Reading an antibody interface with RdoA, round by round

The starting design is an antibody Fv whose light chain (LC) lies along a target helix, while its heavy chain (HC) reaches a hydrophobic patch and the strands beside it. The target is the Ser/Thr protein kinase RdoA from an unclassified Agrobacterium, or possibly one domain of it.

Target: MLTRMEKHVLRVLREHEAEEEKGYEDAFVVSLAQRGYVATSPYTKHESGFVSRVISITDAGRAALERSVGSPVHKPAVDSGESGDE

Starting design: VH: DVKLVESGGGLVKPGGSLKLSCAASGFTFSDYWMSWVRQTPEKRLEWVAIIYSDGSRKYYSDSVKGRFTISRDNAKNTLYLQMSSLKSEDTAMYYCTRLGKPILGYAPVEYWGQGTSVTVSS VL: DIQMTQSPASLSASVGETVTITCRASGNVAGNVAWYQQKQGKSPQLLVYNAEFLADGVPSRFSGSGSGTQYSLKINSLQPEDFGSYYCQHYGPKRATFGGGTKLEIK

Backbone model:
């Protein structure tokens, strides 16, 4: 299940990779990476001295995002979870 | 309570210089990216500059690049905007802003100051 | 660079009506859109971020939506305190662009 913010992060990464500076790591990126939905590169030290990594969406992340927009089929009694969205 | 108080605005002739200050309180200043946004007399909002929380990275709109310098003093909880080579189109209300925590480097404006007025006129 | 085209430029409506303000981005902004309210004589305030998330304390009669290049702010059951100006914004890494604004006047 993807939260609304996790869907937002995956939608952004579906359009292009992102750069994340060391020290500014996002908890949503960490969570999605642990689930295999995004990939993170090793940190690179640039000529200017800052240190960053590349964040990209995986095939599993693309598939998870596509499932999150699909219509629910019939469901048991508790259909009001995250997929119900306000 | 988050509070952002701008100062240093005024009337200046074209080609002149002015330095704006923004005193921040109610939050840990060094944890947040900050920016300047201006509002023209026609009520258009224009982004001016952004500075990362440690001051290591700074970015400018094309309209001010090379003429304005954003800076911060984290020990004094103060954001600055040094303006040089001022033009009539720089006339605006200048807002100190605190950005939301960035997600993938993307952040909206979360809090706005009261603004300080800059008028560039002969 | 992304341009944000906001419409309408002005709007008059009665208390209790539902109004919609739109922004079109010149390219796909992937939901990195915010909406701000500026009441007469005041600074702007954040209403909506990331296209659909309400900022803390914003009444639920406000909602944001959209994807790709098309974004909307909807105000249900318009109240007298809702008059003022509204601005959309795209925020990207290292830059931001505002729409031209919409002045909402209450009849």
């Amino acid at each position: 299940m993807l939260t609304r913010m996790e869907k937002h992060v995956l939608r952004v990464l579906r359009e292009h990779e992102a750069e994340e500076e060391k020290g500014y790591e996002d908890a949503f990126v960490v969570s999605l990476a642990q689930r295999g939905y995004v990939a993170t590169s090793p940190y690179t030290k640039h000529e200017s001295g800052f240190v960053s990594r590349v964040i990209s969406i995986t095939d599993a992340g693309r598939a998870a995002l596509e499932r999150s927009v699909g219509s629910p089929v019939h469901k048991p009694a508790v259909d009001s979870g995250e997929s119900g969205d306000e | 309570d988050v509070k952002l108080v701008e100062s240093g605005g005024g009337l200046v002739k074209p080609g002149g210089s002015l330095k704006l200050s923004c005193a921040a309180s109610g939050f840990t200043f060094s944890d947040y990216w900050m920016s300047w946004v201006r509002q023209t007399p026609e009520k258009r909002l224009e982004w001016v500059a952004i500075i990362y929380s440690d001051g290591s990275r700074k970015y400018y709109s094309d309209s001010v690049k090379g003429r304005f310098t954003i800076s911060r003093d984290n020990a004094k909880n103060t954001l600055y905007l040094q303006m040089s080579s001022l033009k009539s189109e720089d006339t605006a209300m200048y807002y100190c802003t605190r950005l939301g925590k960035p997600i993938l480097g993307y952040a909206p404006v979360e809090y706005w100051g009261q603004g300080t007025s800059v008028t560039v006129s002969s | 660079d992304i341009q944000m085209t906001q419409s309408p430029a002005s709007l008059s409506a009665s208390v209790g009506e539902t109004v919609t303000i739109t922004c079109r981005a010149s390219g796909n902004v992937a939901g990195n859109v915010a909406w701000y309210q500026q009441k007469q004589g005041k600074s702007p305030q954040l209403l909506v971020y990331n296209a659909e998330f309400l900022a803390d304390g914003v009444p639920s009669r406000f909602s944001g939506s959209g994807s790709g290049t098309q974004y909307s702010l909807k105000i249900n059951s318009l109240q007298p305190e809702d008059f003022g100006s509204y601005y959309c914004q795209h925020y990207g890494p290292k830059r931001a662009t505002f729409g031209g604004g919409t002045k909402l006047e209450i009849k």

Numbering runs sequentially along each chain rather than by an antibody scheme, and residues without an HC or LC label belong to the target. Every structure and every effect on binding described here comes from computation, not measurement.

In CDR-H3, HC L104 nestles among V9, V12, L13, A18 and I55, while HC Y106 hydrogen-bonds to H16. HC W33 and CDR-H2 meet E21, Y24 and F50. CDR-L1 and CDR-L2 follow the helix from R4 to E15. Each round is compared with the current lead, initially this design, and mutations carry forward only when the lead is replaced.

Round 1. Problem: What do HC L104D and LC G31F do to the design?

Solution: They make it a much poorer predicted binder, with no reliable placement on the target. Aspartate puts a charge where leucine filled the hydrophobic patch, which is probably costly. Phenylalanine also adds bulk where glycine skimmed H8, so either mutation could be responsible.

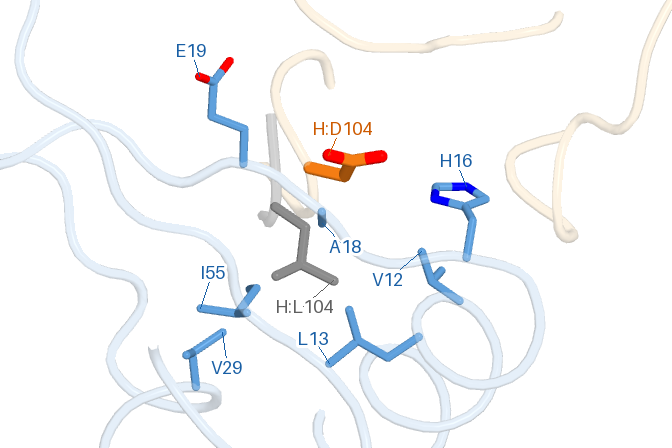
HC L104D near V12, L13, A18 and I55, with the old side chain gray, the new one orange and target residues blue. Each close-up shows one of several predicted models, with close polar atoms joined by dashes; a bond that most other predictions lack is treated as absent in the text.

Round 2. Problem: How does HC W33F fare alongside LC F53L?

Solution: The pair is a far poorer predicted binder. HC F33 still rests against Y24. LC L53 keeps R4 but loses M5, and the backbone hydrogen bond between LC E52 and R4 disappears. The aromatic ring may help seat CDR-L2, though the smaller HC side chain could matter too.

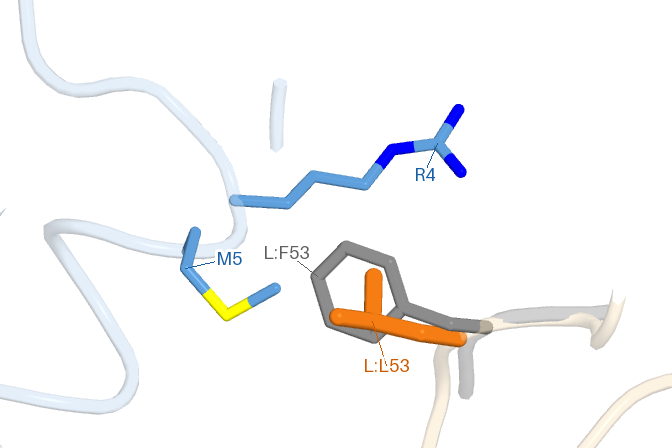
LC F53L beside R4 and M5.

Round 3. Problem: What follows from HC Y106G, LC N28L and LC F53L?

Solution: A much poorer predicted binder results, and its position is uncertain. Glycine cannot replace tyrosine's contacts with V12 and H16, and leucine cannot make asparagine's hydrogen bond to E15. With the ring over R4 and M5 also gone, several losses may add up.

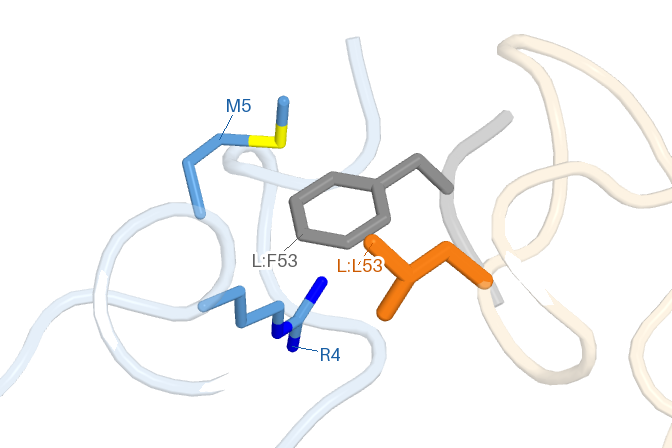
LC F53L with target residues R4 and M5.

Round 4. Problem: What happens with HC R57Q, LC N32D and the framework mutation LC Y49F?

Solution: This is a far poorer predicted binder, lacking a dependable docked structure. Originally HC R57 lies against F50, LC N32 hydrogen-bonds to H8, and LC Y49 grazes M5. Losing a positive charge and adding a negative one may suit this acidic target badly, but no cause is isolated.

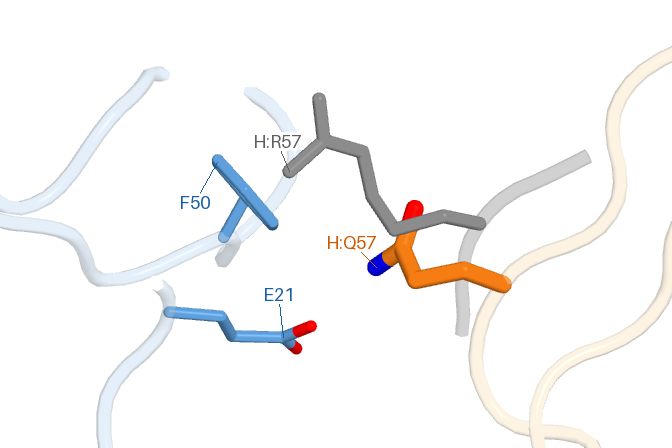
HC R57Q near E21 and F50.

Round 5. Problem: How do two glutamines, LC G31Q and LC E52Q, compare with the current lead?

Solution: They give a much poorer predicted binder that cannot be placed with confidence. LC E52 forms salt bridges with R4 and R11, which neutral glutamine cannot reproduce. The added side chain at LC 31 might also crowd H8.

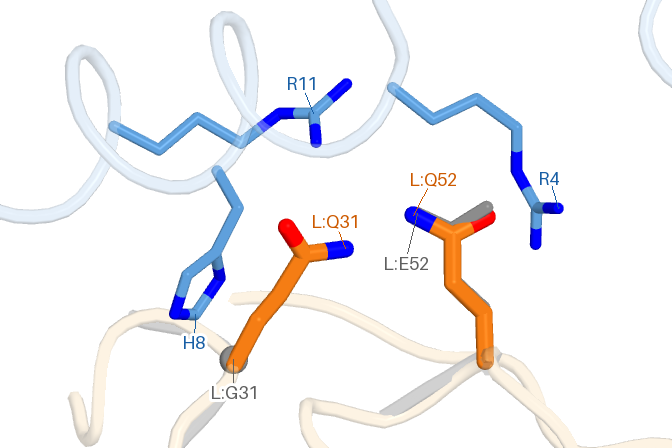
LC E52Q and LC G31Q near R4, H8 and R11, with the variant overlaid on the earlier pose.

Round 6. Problem: What is the effect of HC W33Y, HC S53P and LC A30S?

Solution: The variant is a poorer predicted binder. HC 33 trades contact with Y24 for a hydrogen bond to E21. Proline touches Y24 but gives up serine's hydrogen bond to it, while LC S30 stays against V12. A looser hold on Y24 is one plausible explanation.

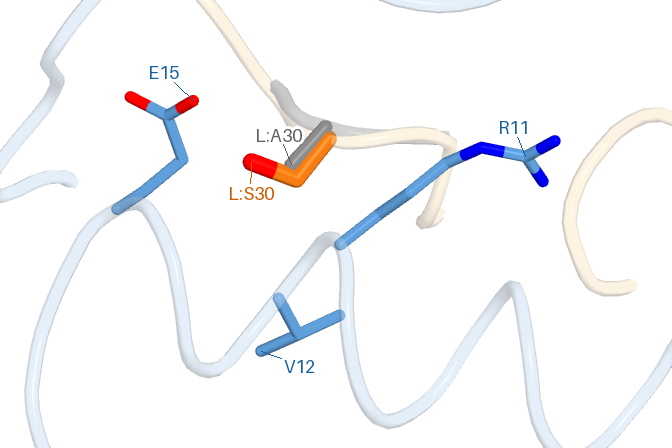
LC A30S near R11, V12 and E15, with the old binder overlaid on the new pose.

Round 7. Problem: Where do HC Y52R, HC L104Y and LC F53G leave the design?

Solution: It becomes a far poorer predicted binder with no trustworthy pose. Tyrosine may be too large for leucine's place in the patch, and glycine removes the side chain covering R4 and M5. Any attraction between the new arginine and E21, which HC Y52 touched, apparently fails to compensate.

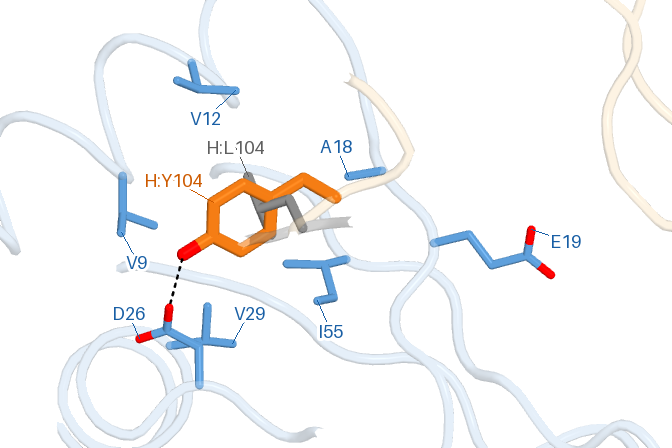
HC L104Y among V9, V12, A18 and I55.

Round 8. Problem: What do HC Y106R and LC N32V bring?

Solution: They yield a better predicted binder, which becomes the current lead. Arginine keeps the V12 contact but drops the hydrogen bond to H16. Valine sits lightly against H8 and V12, and LC N50 takes over hydrogen bonding to H8. A nonpolar side chain near V12 may help, although the mutations are not tested separately.

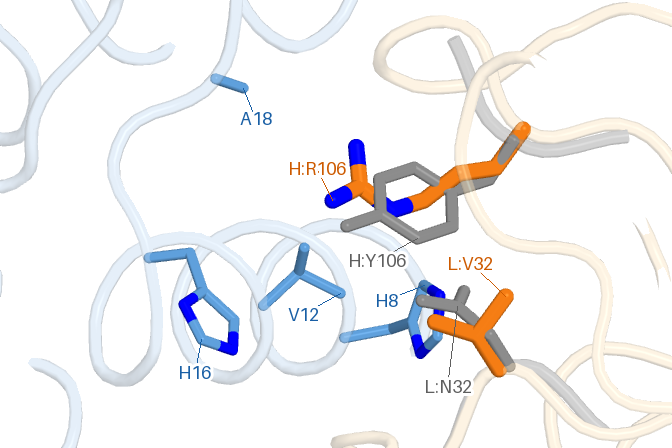
HC Y106R and LC N32V around H8, V12 and H16.

Round 9. Problem: How do the aromatic substitutions HC R106W and LC K94Y perform?

Solution: Together they make a much poorer predicted binder. Tryptophan leaves V12 and only brushes H16. In CDR-L3, the current lead's salt bridge from LC K94 to E19 becomes a neutral hydrogen bond. These losses seem to outweigh new hydrogen bonds from HC W33 to E21 and HC S56 to S48.

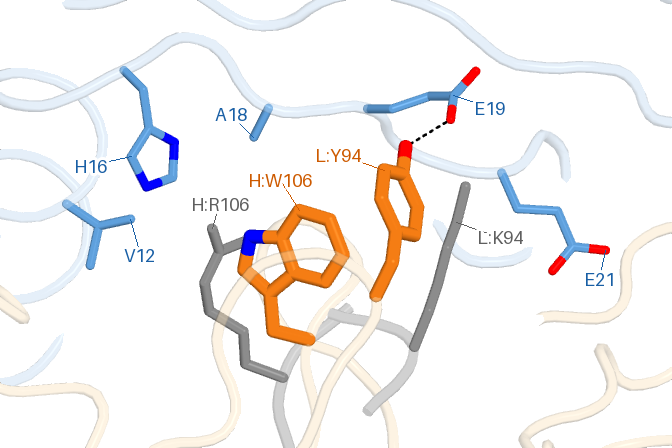
HC R106W and LC K94Y near V12, H16 and E19.

Round 10. Problem: What comes of HC R106Y with LC A30V?

Solution: The result is a comparable predicted binder, so the current lead stays. Tyrosine regains H16, valine extends to R11, and the HC bonds to E21 and S48 appear again. However, LC N28 lets go of E15 and LC N50 loses its hydrogen bond to H8. Gains and losses may cancel, and arginine does not look essential at HC 106.

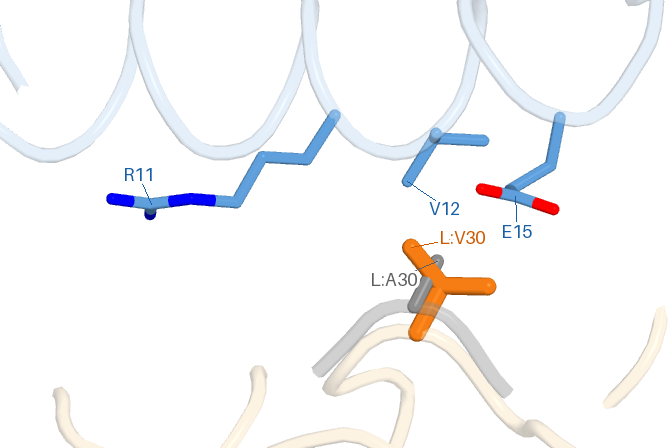
LC A30V beside R11, V12 and E15.

Round 11. Problem: How does the design respond to LC N28Q and LC K94R?

Solution: As a predicted binder it is essentially unchanged, and neither mutation is kept. Glutamine touches E15 without the hydrogen bond, while arginine preserves the salt bridge to E19. Both sites appear to tolerate a chemically similar replacement.

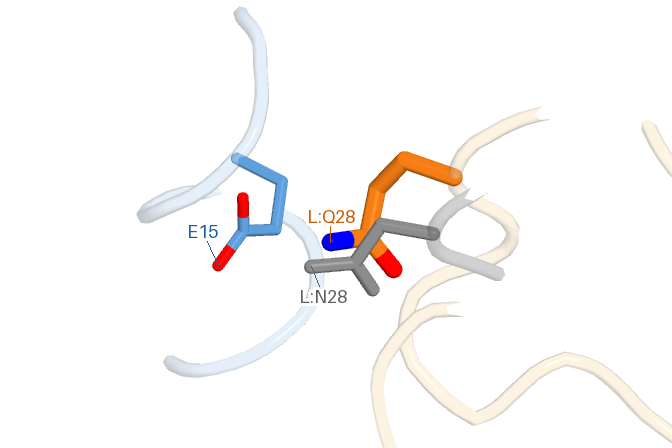
LC N28Q next to E15.

Round 12. Problem: What about LC G31S with LC E52R?

Solution: This pair is a poorer predicted binder. Reversing the charge removes the salt bridge and backbone hydrogen bond to R4 and brings a positive group close to R11. That seems the likelier cause, since serine only skims H8 and R11.

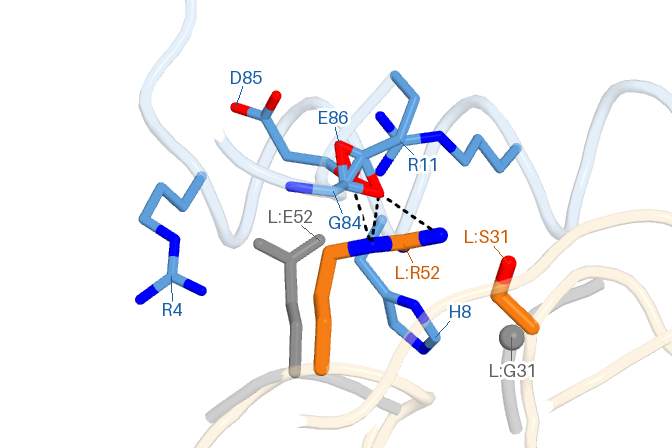
LC E52R and LC G31S near R4, H8 and R11.

Round 13. Problem: What results from HC L104N, HC R106G and LC N28S?

Solution: A far poorer predicted binder emerges. Asparagine retains L13 and A18 but loses V9, V12 and the backbone hydrogen bond to D26 that leucine makes in the current lead. Glycine has no stable contact, and serine hardly reaches E15. Uncovering the hydrophobic patch probably contributes.

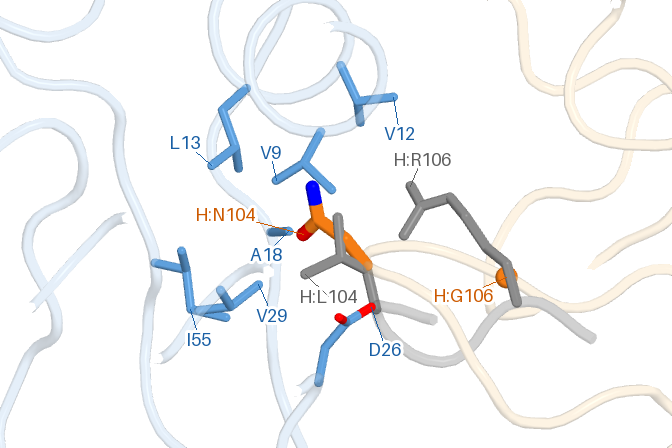
HC L104N and HC R106G near V9, V12, L13 and A18.

Round 14. Problem: How do LC V32Q, LC N50E and LC F53L work together?

Solution: They produce a much poorer predicted binder. Glutamine contacts V12 and glutamate keeps the hydrogen bond to H8, but HC R106 comes away from V12. LC L53 holds only M5, and LC E52 loses its links to R4. As in round 2, replacing the ring coincides with a weaker grip on that end of the helix.

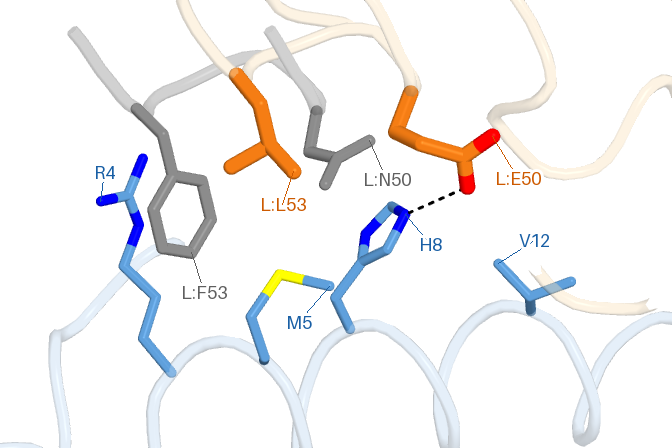
LC N50E and LC F53L along R4, M5 and H8.

Round 15. Problem: What is the outcome of HC S53F, HC L104Y and LC V32Q?

Solution: The combination is a far poorer predicted binder, with no convincing placement. Tyrosine may again overfill the patch. The other mutations enlarge side chains that only lightly met Y24, H8 and V12, and their share cannot be separated.

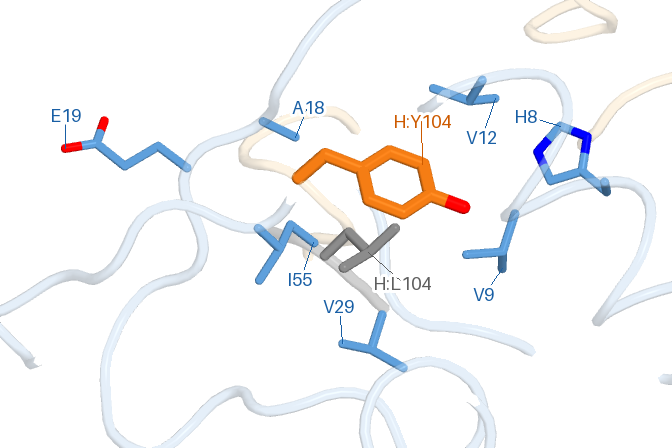
HC L104Y near V9, V12, A18 and I55.

Round 16. Problem: What is the outcome of HC S53F, HC V109I and LC A96S?

Solution: This combination is a better predicted binder and replaces the current lead. Where serine grazed Y24, phenylalanine lies against both Y24 and E21. The other positions make no lasting target contact before or after, so the ring is the likeliest contributor, though indirect effects remain possible. Round 15's result therefore probably owes more to its other mutations.

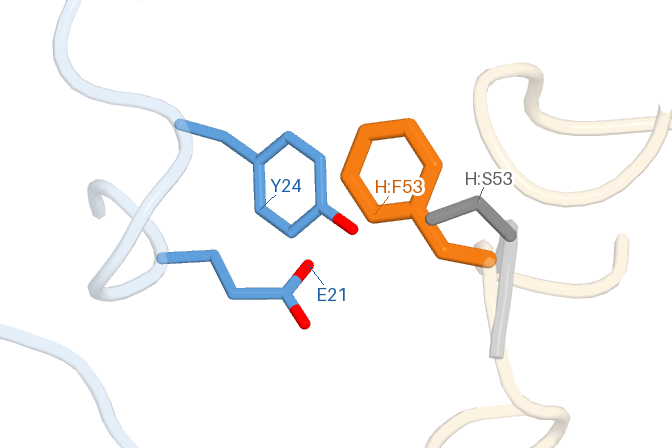
HC S53F beside E21 and Y24, with the old binder overlaid on the new pose.

Round 17. Problem: What changes with LC A30Q and LC N50I?

Solution: The design turns into a poorer predicted binder. Isoleucine touches M5 and H8 but cannot hydrogen-bond to the histidine. Glutamine keeps alanine's contacts with V12 and E15, yet LC N28 loses E15 and LC E52 loses its backbone bond to R4. The larger side chains may unsettle the polar contacts along the helix.

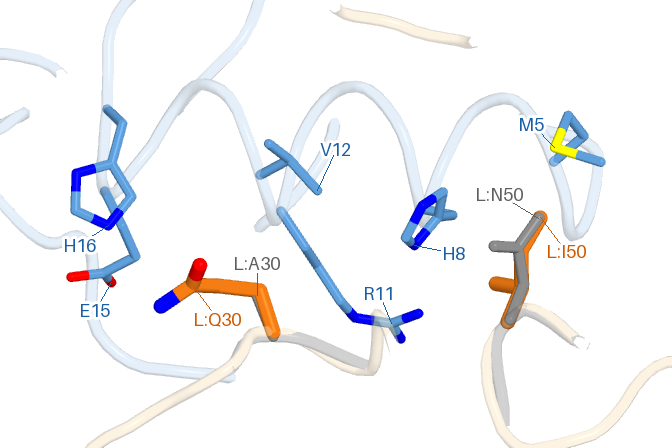
LC A30Q and LC N50I near M5, H8, V12 and E15, with the old binder overlaid on the new pose.

The best design overall comes from round 16 and carries HC S53F, HC Y106R, HC V109I, LC N32V and LC A96S. It is a far better predicted binder than the start, with a confidently modelled interface.

Final design: VH: DVKLVESGGGLVKPGGSLKLSCAASGFTFSDYWMSWVRQTPEKRLEWVAIIYFDGSRKYYSDSVKGRFTISRDNAKNTLYLQMSSLKSEDTAMYYCTRLGKPILGRAPIEYWGQGTSVTVSS VL: DIQMTQSPASLSASVGETVTITCRASGNVAGVVAWYQQKQGKSPQLLVYNAEFLADGVPSRFSGSGSGTQYSLKINSLQPEDFGSYYCQHYGPKRSTFGGGTKLEIK

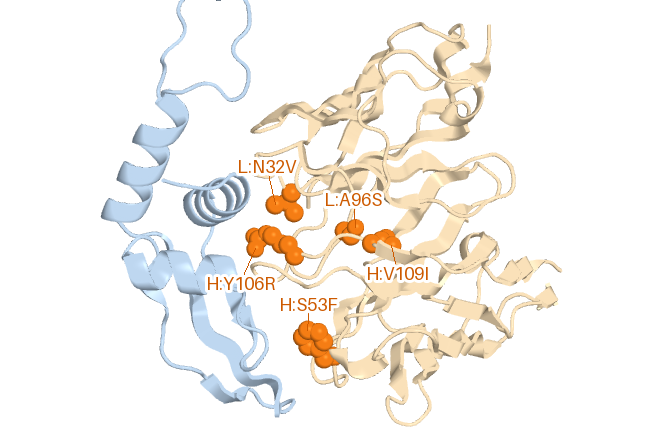
The final complex, with the target pale blue, the binder pale orange and side chains that differ from the start as orange spheres.

What does this target want? Because mutations always come in groups, the preferences are inferences. The predictions favor leucine at HC 104 in the patch formed by V9, V12, L13, A18 and I55, with arginine or tyrosine at HC 106 covering V12. They favor phenylalanine at HC 53 against E21 and Y24, while HC Y52, HC S56 and HC R57 meet F50 and the arginine pairs with E19.

Along the helix, they favor an acid at LC 52 for R4, an aromatic ring at LC 53 over R4 and M5, and amides at LC 50 and LC 28 for H8 and E15. Compact side chains suit LC 30 to 32, and a positive charge suits LC 94. They disfavor polar or bulky replacements for HC L104, glycine or tryptophan at HC 106, shrinking LC F53, and neutralizing or reversing the charge of LC E52.